The target is a DUF6894 family protein from Aureimonas sp. SK2.

Target sequence: MPRFFFHLFDGSEVVSDPEGMELAGLCEAKTEARADCRGFAVEELRSGRPFPIWSAVEICDGDGRVVHREWCRSLIPMTPIDHLRDPVAAEDAQRQAARGSRPGAGS

Starting nanobody, numbered sequentially along the chain: EVQLQESGGGLVQAGGSLRLSCAASGSIGSIDEAGWYRQAPGKQREVVAVIDGGDDTDYVDSVKGRFTISRDNAKNTVYLQMNSLKPEDTAVYYCNVLFGGRNAHEEWGKGTLVTVSS

The two are predicted to dock like this:
């Protein structure tokens, strides 16, 4: 299975993921990147910092090429206006709980 | 092979305008995202503006209301219209495109210098 790396871009600098994760493909990697964005955004808010609109998880393949960028701002399809129109968008937290077991032990 | 070529940089007086262009040549895959980044002398490269595949845009606060990112899908070209330029906008501006599809990958342009004089 291909290995993907999930580097954190903070708007200027990149914090590298040295371990990566073996996943079936880019679709699964995008799911993991969105979860990582959510986790980072929660930690920023808990620390009293603003929502990290300009942070992203960059997905790199085994050749070191960036194949996708998942902006933390994409978590806000539920902008304040949108929460009045689509309550189902709030289920992102349930999806995160359903994916709670990440097999990082192989690192 | 895809290559990105920026153009439209140069020297301009404060308050002036420039329009940057970023043309993609070679393979014409779908564009999942495009953006402009800049690097001022002695500073780290920073994001300026992004546009996604659905033409949603976003801008850093320091350029909101002054800069407009857009694209022309027929020409595979991304633009940055920069109005009301300030000396602090002086930087090398880089185009970035994230292509989707089977061969998803990121490409960077080589950069174009914008100098804004007082």

All structures and outcomes here are computed predictions, and none has been tested by experiment.

The first variant makes two replacements in the binder, D58->N in CDR2 and L98->M in CDR3. D58 rests against the target's W54 and R73, and L98 against its V67, H68 and R69. Predicted affinity is much lower than for the starting design, which remains the running best. The variant cannot be placed reliably on the target, so its contacts are unknown. Losing a negative charge near R73 or swapping branched leucine for flexible methionine could be responsible.

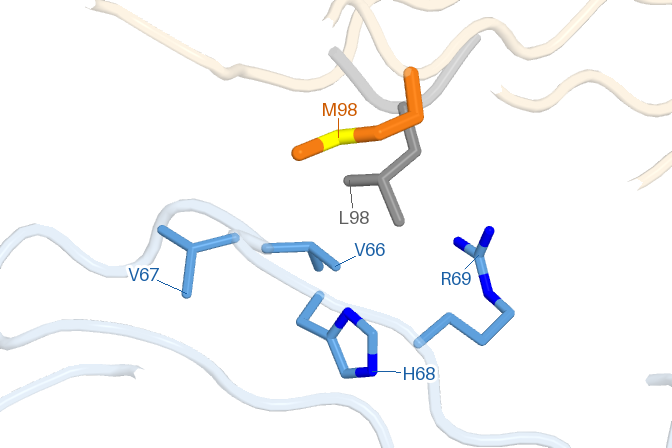
L98->M laid onto the earlier pose beside target V66, V67, H68 and R69, with the old side chain gray, the new one orange and the target's residues blue. Here and below, any dashes link polar atoms that lie close in one sampled model; the description keeps to bonds found in a majority of the models.

Next comes E33->V in CDR1. The glutamate forms a salt bridge with the target's R69 and both hydrogen-bonds to and packs against its W71. This variant is predicted to bind far more weakly and is set aside. No dependable binding geometry emerges. Valine is short and nonpolar, so the likely cost is the loss of both polar interactions.

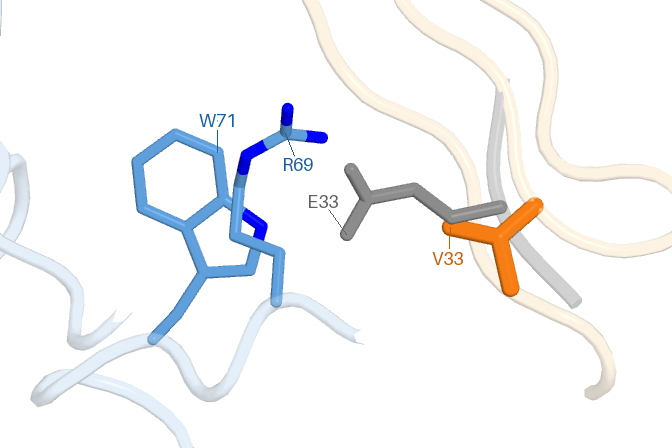
E33->V superimposed on the earlier pose, with target R69 and W71.

V50->W alters a CDR2 residue that lies against the target's W54 and W71. The replacement is predicted to destabilize the complex severely, and valine stays. The variant's position on the target is uncertain. A space bordered by large rings probably suits a compact hydrophobic side chain and has no room for another indole.

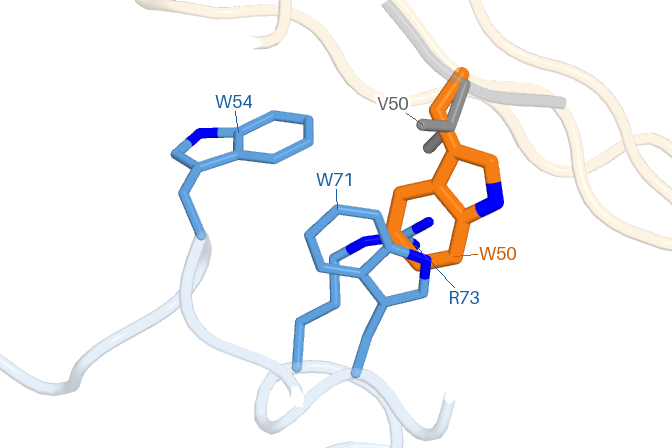
V50->W laid onto the earlier pose, near target W54, W71 and R73.

In CDR3, the binder's N96 hydrogen-bonds to the target's R69. With N96->R, the nanobody is expected to be a much weaker binder, so the running best is unchanged. The prediction settles on no clear arrangement. Plausibly, a long, positive side chain both crowds and repels the arginine that asparagine engages.

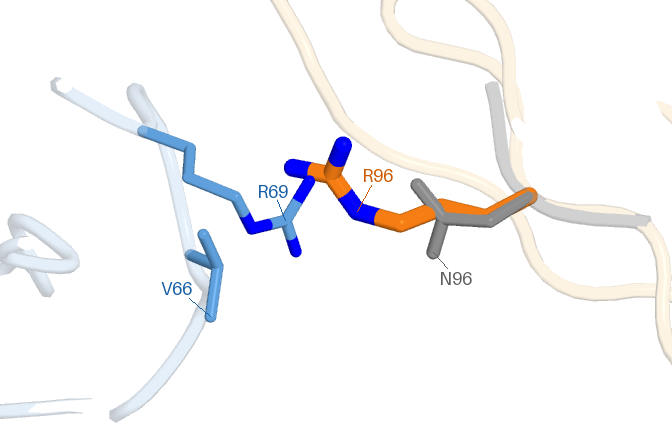
N96->R in the earlier design's pose, with target V66 and R69.

N96->D puts the opposite charge at the same position, again replacing the amide that bonds to target R69. Predicted affinity is far lower, and N96 is kept. There is no trustworthy structure to inspect. Aspartate might seem a natural partner for arginine, but the binder's E33 and E106 already pair with R69, and another acid may be too much. Taken with the arginine result, this suggests that the site prefers a small, neutral polar group.

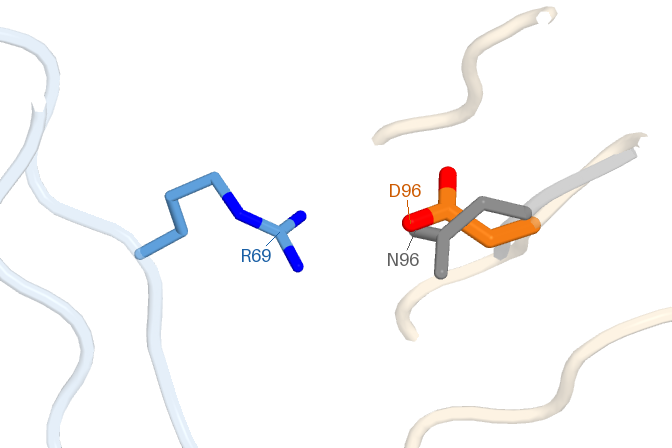
N96->D overlaid on the earlier pose, next to target R69.

E106->D shortens a CDR3 side chain by one carbon. E106 packs against the target's V66, shares a backbone hydrogen bond with it and forms a salt bridge with R69, while also lying near the like-charged target residue E58. The variant is predicted to bind more tightly and becomes the running best. D106 retains the interactions with V66 and R69 but is no longer close to E58. The binder shifts on the target, and its L98 loses touch with R69. The gain probably comes from relieving repulsion while preserving the useful contacts, though the shift may contribute.

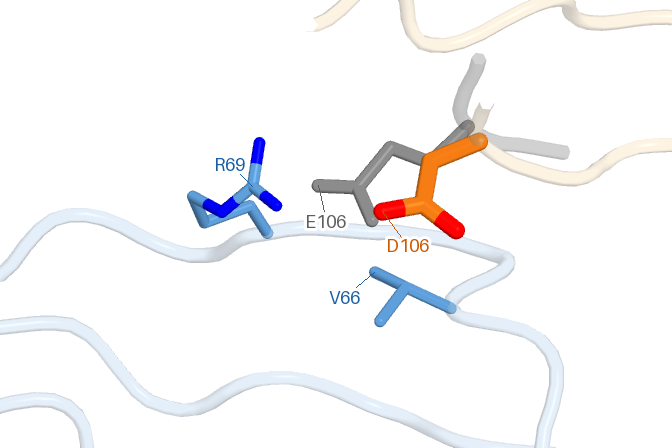
E106->D with target V66 and R69.

On this new background, D58->N is combined with L98->H. The binder's D58 now forms a salt bridge with target R73 as well as packing against it and W54, and L98 lies on target V67 and H68. The pair is predicted to destabilize the complex greatly and is dropped. Where the variant would sit is unclear. It gives up a charge pair and puts a polar ring in a hydrophobic contact, and the two effects cannot be separated.

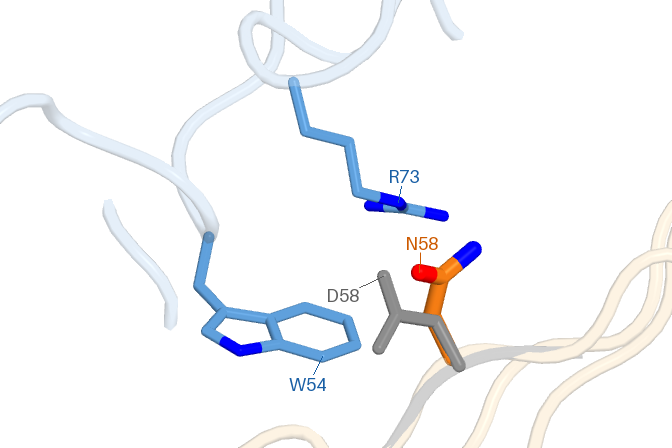
D58->N laid onto the earlier pose, with target W54 and R73.

E33->K reverses the charge of the binder residue that pairs with target R69 and bonds to and packs against W71. Far weaker binding is predicted, and glutamate stays. No reliable complex is obtained. Lysine would likely repel R69 and, like valine, cannot accept a hydrogen bond from W71, so both results point to a need for the carboxylate.

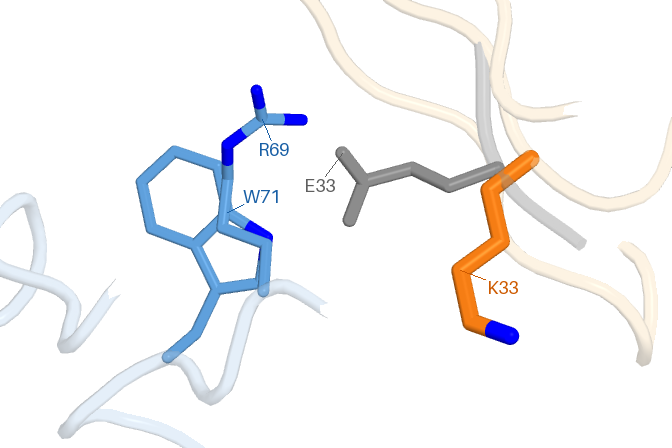
E33->K superimposed on the earlier pose, beside target R69 and W71.

The following variant carries D58->L and L98->F. In the running best, D58 touches target W54 and is salt-bridged to R73, while L98 contacts target V67 and H68. This design is expected to be a much weaker binder and is not carried forward. L58 packs against the target's I53, W54 and R73, and F98 against V66, V67 and H68, but the salt bridge is gone and the binder's V47 loses contact with target F9. Touching more residues is evidently not enough. The bulky phenylalanine may disturb the fit, or leucine may be a poor neighbor for R73.

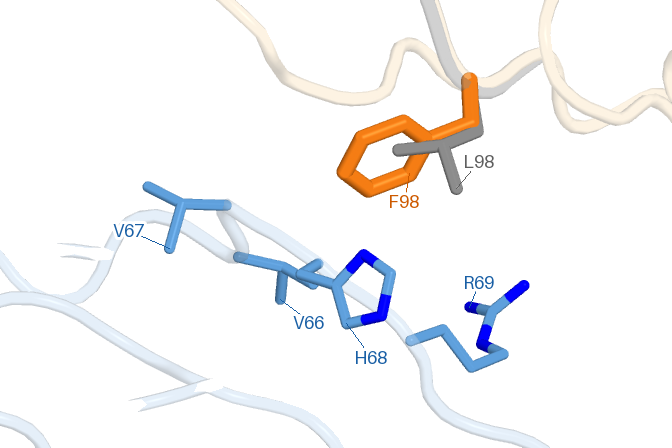
L98->F with target V66, V67, H68 and R69, the old binder laid onto the new pose.

D58->N is then paired with N96->R, replacing the binder's salt-bridge partner for target R73 and a hydrogen-bond partner for target R69. Predicted affinity is much lower, leaving the running best as it is. The variant has no well-defined placement. N96->R was very costly on its own in the starting design and could account for this result, so little is learned about position 58.

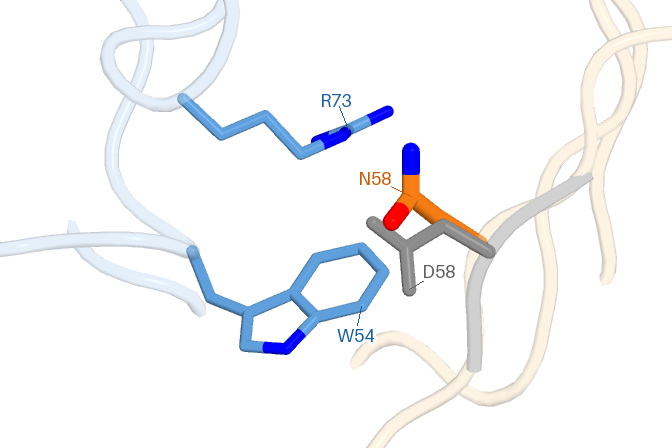
D58->N in the earlier design's pose, near target W54 and R73.

Another variant joins E33->H with A104->W in CDR3. E33 engages the target's R69 and W71, and the small A104 sits against its V67. Together they are predicted to destabilize the complex heavily, and neither is kept. The contacts cannot be read with any confidence. Histidine lacks the negative charge, as do the earlier replacements of E33, but tryptophan may also be too large for alanine's place.

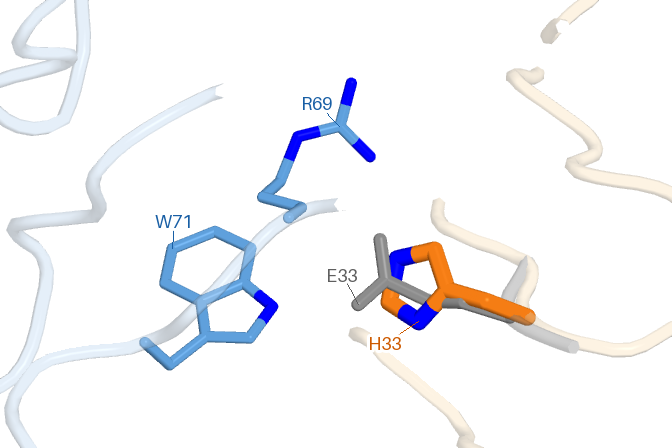
E33->H overlaid on the earlier pose, with target R69 and W71.

V50->Q puts a longer, polar side chain where the binder's valine meets target W54 and W71. The variant is predicted to bind much more weakly and is discarded. Its binding geometry is unresolved. Glutamine and tryptophan differ in chemistry but both reach farther than valine, which suggests a tight space best filled by something small and nonpolar.

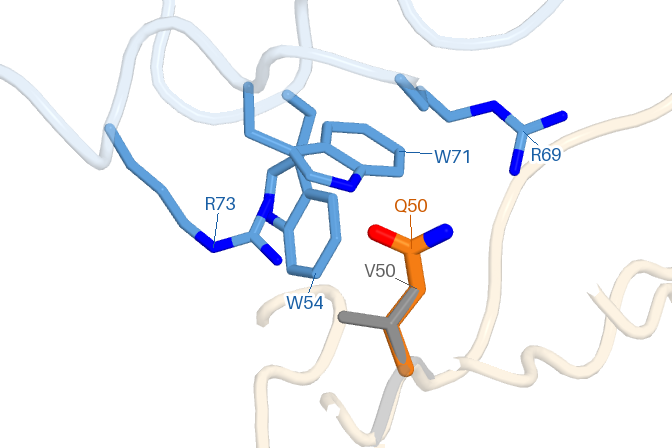
V50->Q laid onto the earlier pose, among target W54, R69, W71 and R73.

A34->V in CDR1 is tried together with Y59->V in CDR2. A34 has no consistent contact with the target, and Y59 only grazes its W54. Predicted affinity is higher, and this variant becomes the running best, with D106 retained. V34 still makes no lasting contact, and V59 only brushes W54. Elsewhere, the binder's D58 stops packing against target R73 while keeping their salt bridge, and D106 loses its salt bridge with target R69. These contacts do not explain the gain. Valine favors strand conformations and might steady the binder's own structure, but neither replacement can be credited alone.

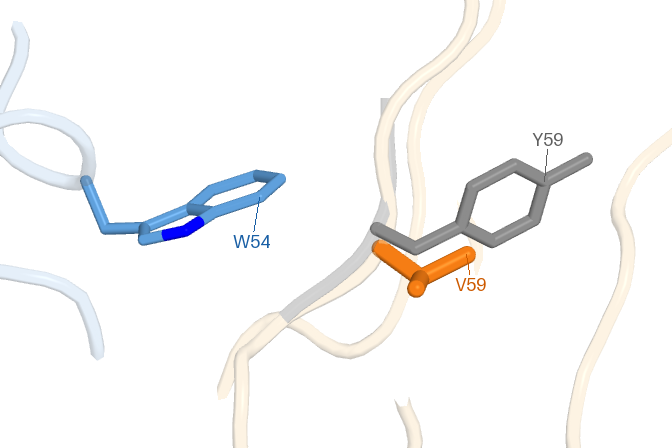
Y59->V beside target W54.

D106->G removes a binder side chain entirely. At this point D106 packs against target V66 and hydrogen-bonds to that residue's backbone through both its own backbone and its side chain. The change is predicted to destabilize the complex strongly, so aspartate stays. G106 keeps only the backbone bond. The binder's L98 loses target V66 and V67, and A104 loses V67, although Y37 gains a hydrogen bond to target R69 and L98 now packs against that arginine. The aspartate seems to hold CDR3 along the target strand, a job for which flexible glycine is poorly suited.

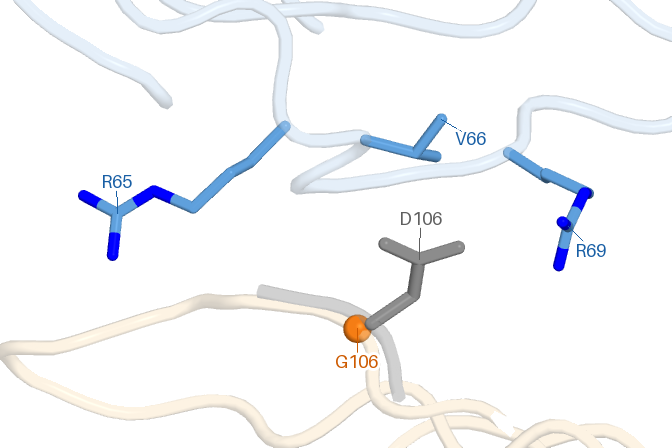
D106->G with target R65, V66 and R69.

A104->I enlarges the binder residue that rests on target V67. The result is expected to be a weaker binder, and alanine is retained. I104 still touches V67, and D106 regains its salt bridge with target R69. However, E33 no longer packs against target W71, L98 leaves target V66, and the D106 side chain loses its bond to the V66 backbone. The extra bulk probably nudges neighboring contacts out of place, which would also fit the result for the tryptophan-containing pair.

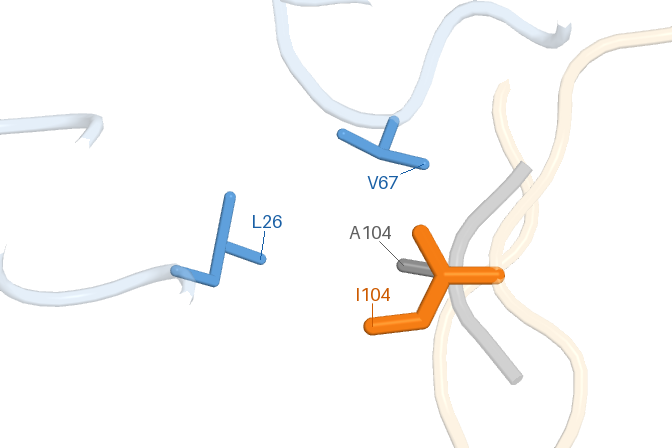
A104->I near target L26 and V67.

G29->S in CDR1 is next combined with D58->Y. G29 makes no sustained contact with the target, while D58 lies against its W54 and pairs with R73. Predicted affinity is about the same, and the running best stands. S29 likewise has no stable contact. Y58 packs against both W54 and R73, and the binder's D106 recovers its salt bridge with target R69. Aromatic packing may make up for the missing charge pair at position 58.

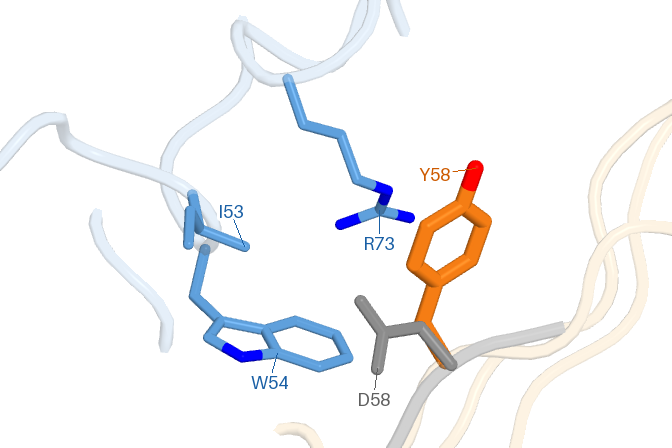
D58->Y with target I53, W54 and R73.

D58->Y is also tested with L98->I, changing the binder residue that meets target W54 and R73 and the one that covers target V66, V67 and H68. The variant is predicted to bind about as tightly as the running best and does not replace it. Y58 again packs against W54 and R73. I98 trades the valines for R69 while keeping H68, and the binder's Y37 gains a hydrogen bond to R69. These exchanges appear to balance, and the two tyrosine variants suggest that position 58 does not strictly need an acid.

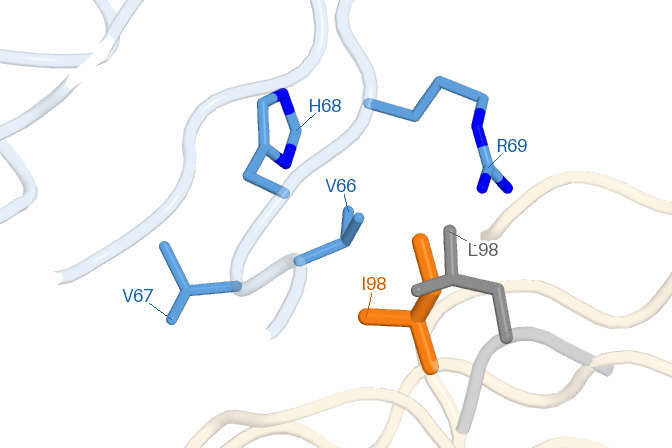
L98->I beside target V66, V67, H68 and R69.

The best design overall carries A34->V, Y59->V and E106->D. It is predicted to bind far more tightly than the starting nanobody, and its interface is modelled with confidence.

Final sequence: EVQLQESGGGLVQAGGSLRLSCAASGSIGSIDEVGWYRQAPGKQREVVAVIDGGDDTDVVDSVKGRFTISRDNAKNTVYLQMNSLKPEDTAVYYCNVLFGGRNAHDEWGKGTLVTVSS

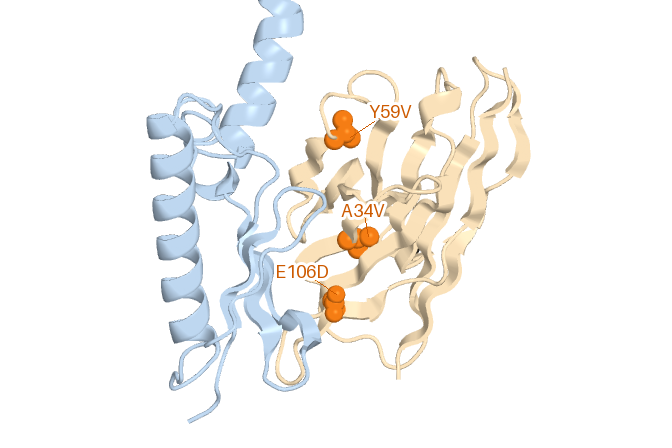
The whole final complex, with the target pale blue, the binder pale orange and the side chains that differ from the start as orange spheres.

For this target, the predictions favor a binder that meets R69 and W71 with glutamate at position 33, supports R69 with neutral asparagine at 96, and fits a compact valine at 50 against W54 and W71. Along the target strand around V66 to H68, they favor a branched aliphatic residue at binder position 98, a small one at 104, and aspartate at 106, which bonds to the V66 backbone and stays clear of target E58. Binder position 58 faces W54 and R73 and suits aspartate, with tyrosine tolerated in the combinations tried. Valines at 34 and 59 are favored as a pair, for reasons the contacts leave open.

The rest of the modelled interface comes from positions that were never varied: binder Y37 on target F9, Q44 on E13, V60 on W54, H105 on R65, and V47, which packs against F9, G11, W54 and W71 and shares a backbone bond with G11. The predictions argue against losing the acid at binder position 33, putting either charge at 96, enlarging 50 or 104, and using glycine at 106.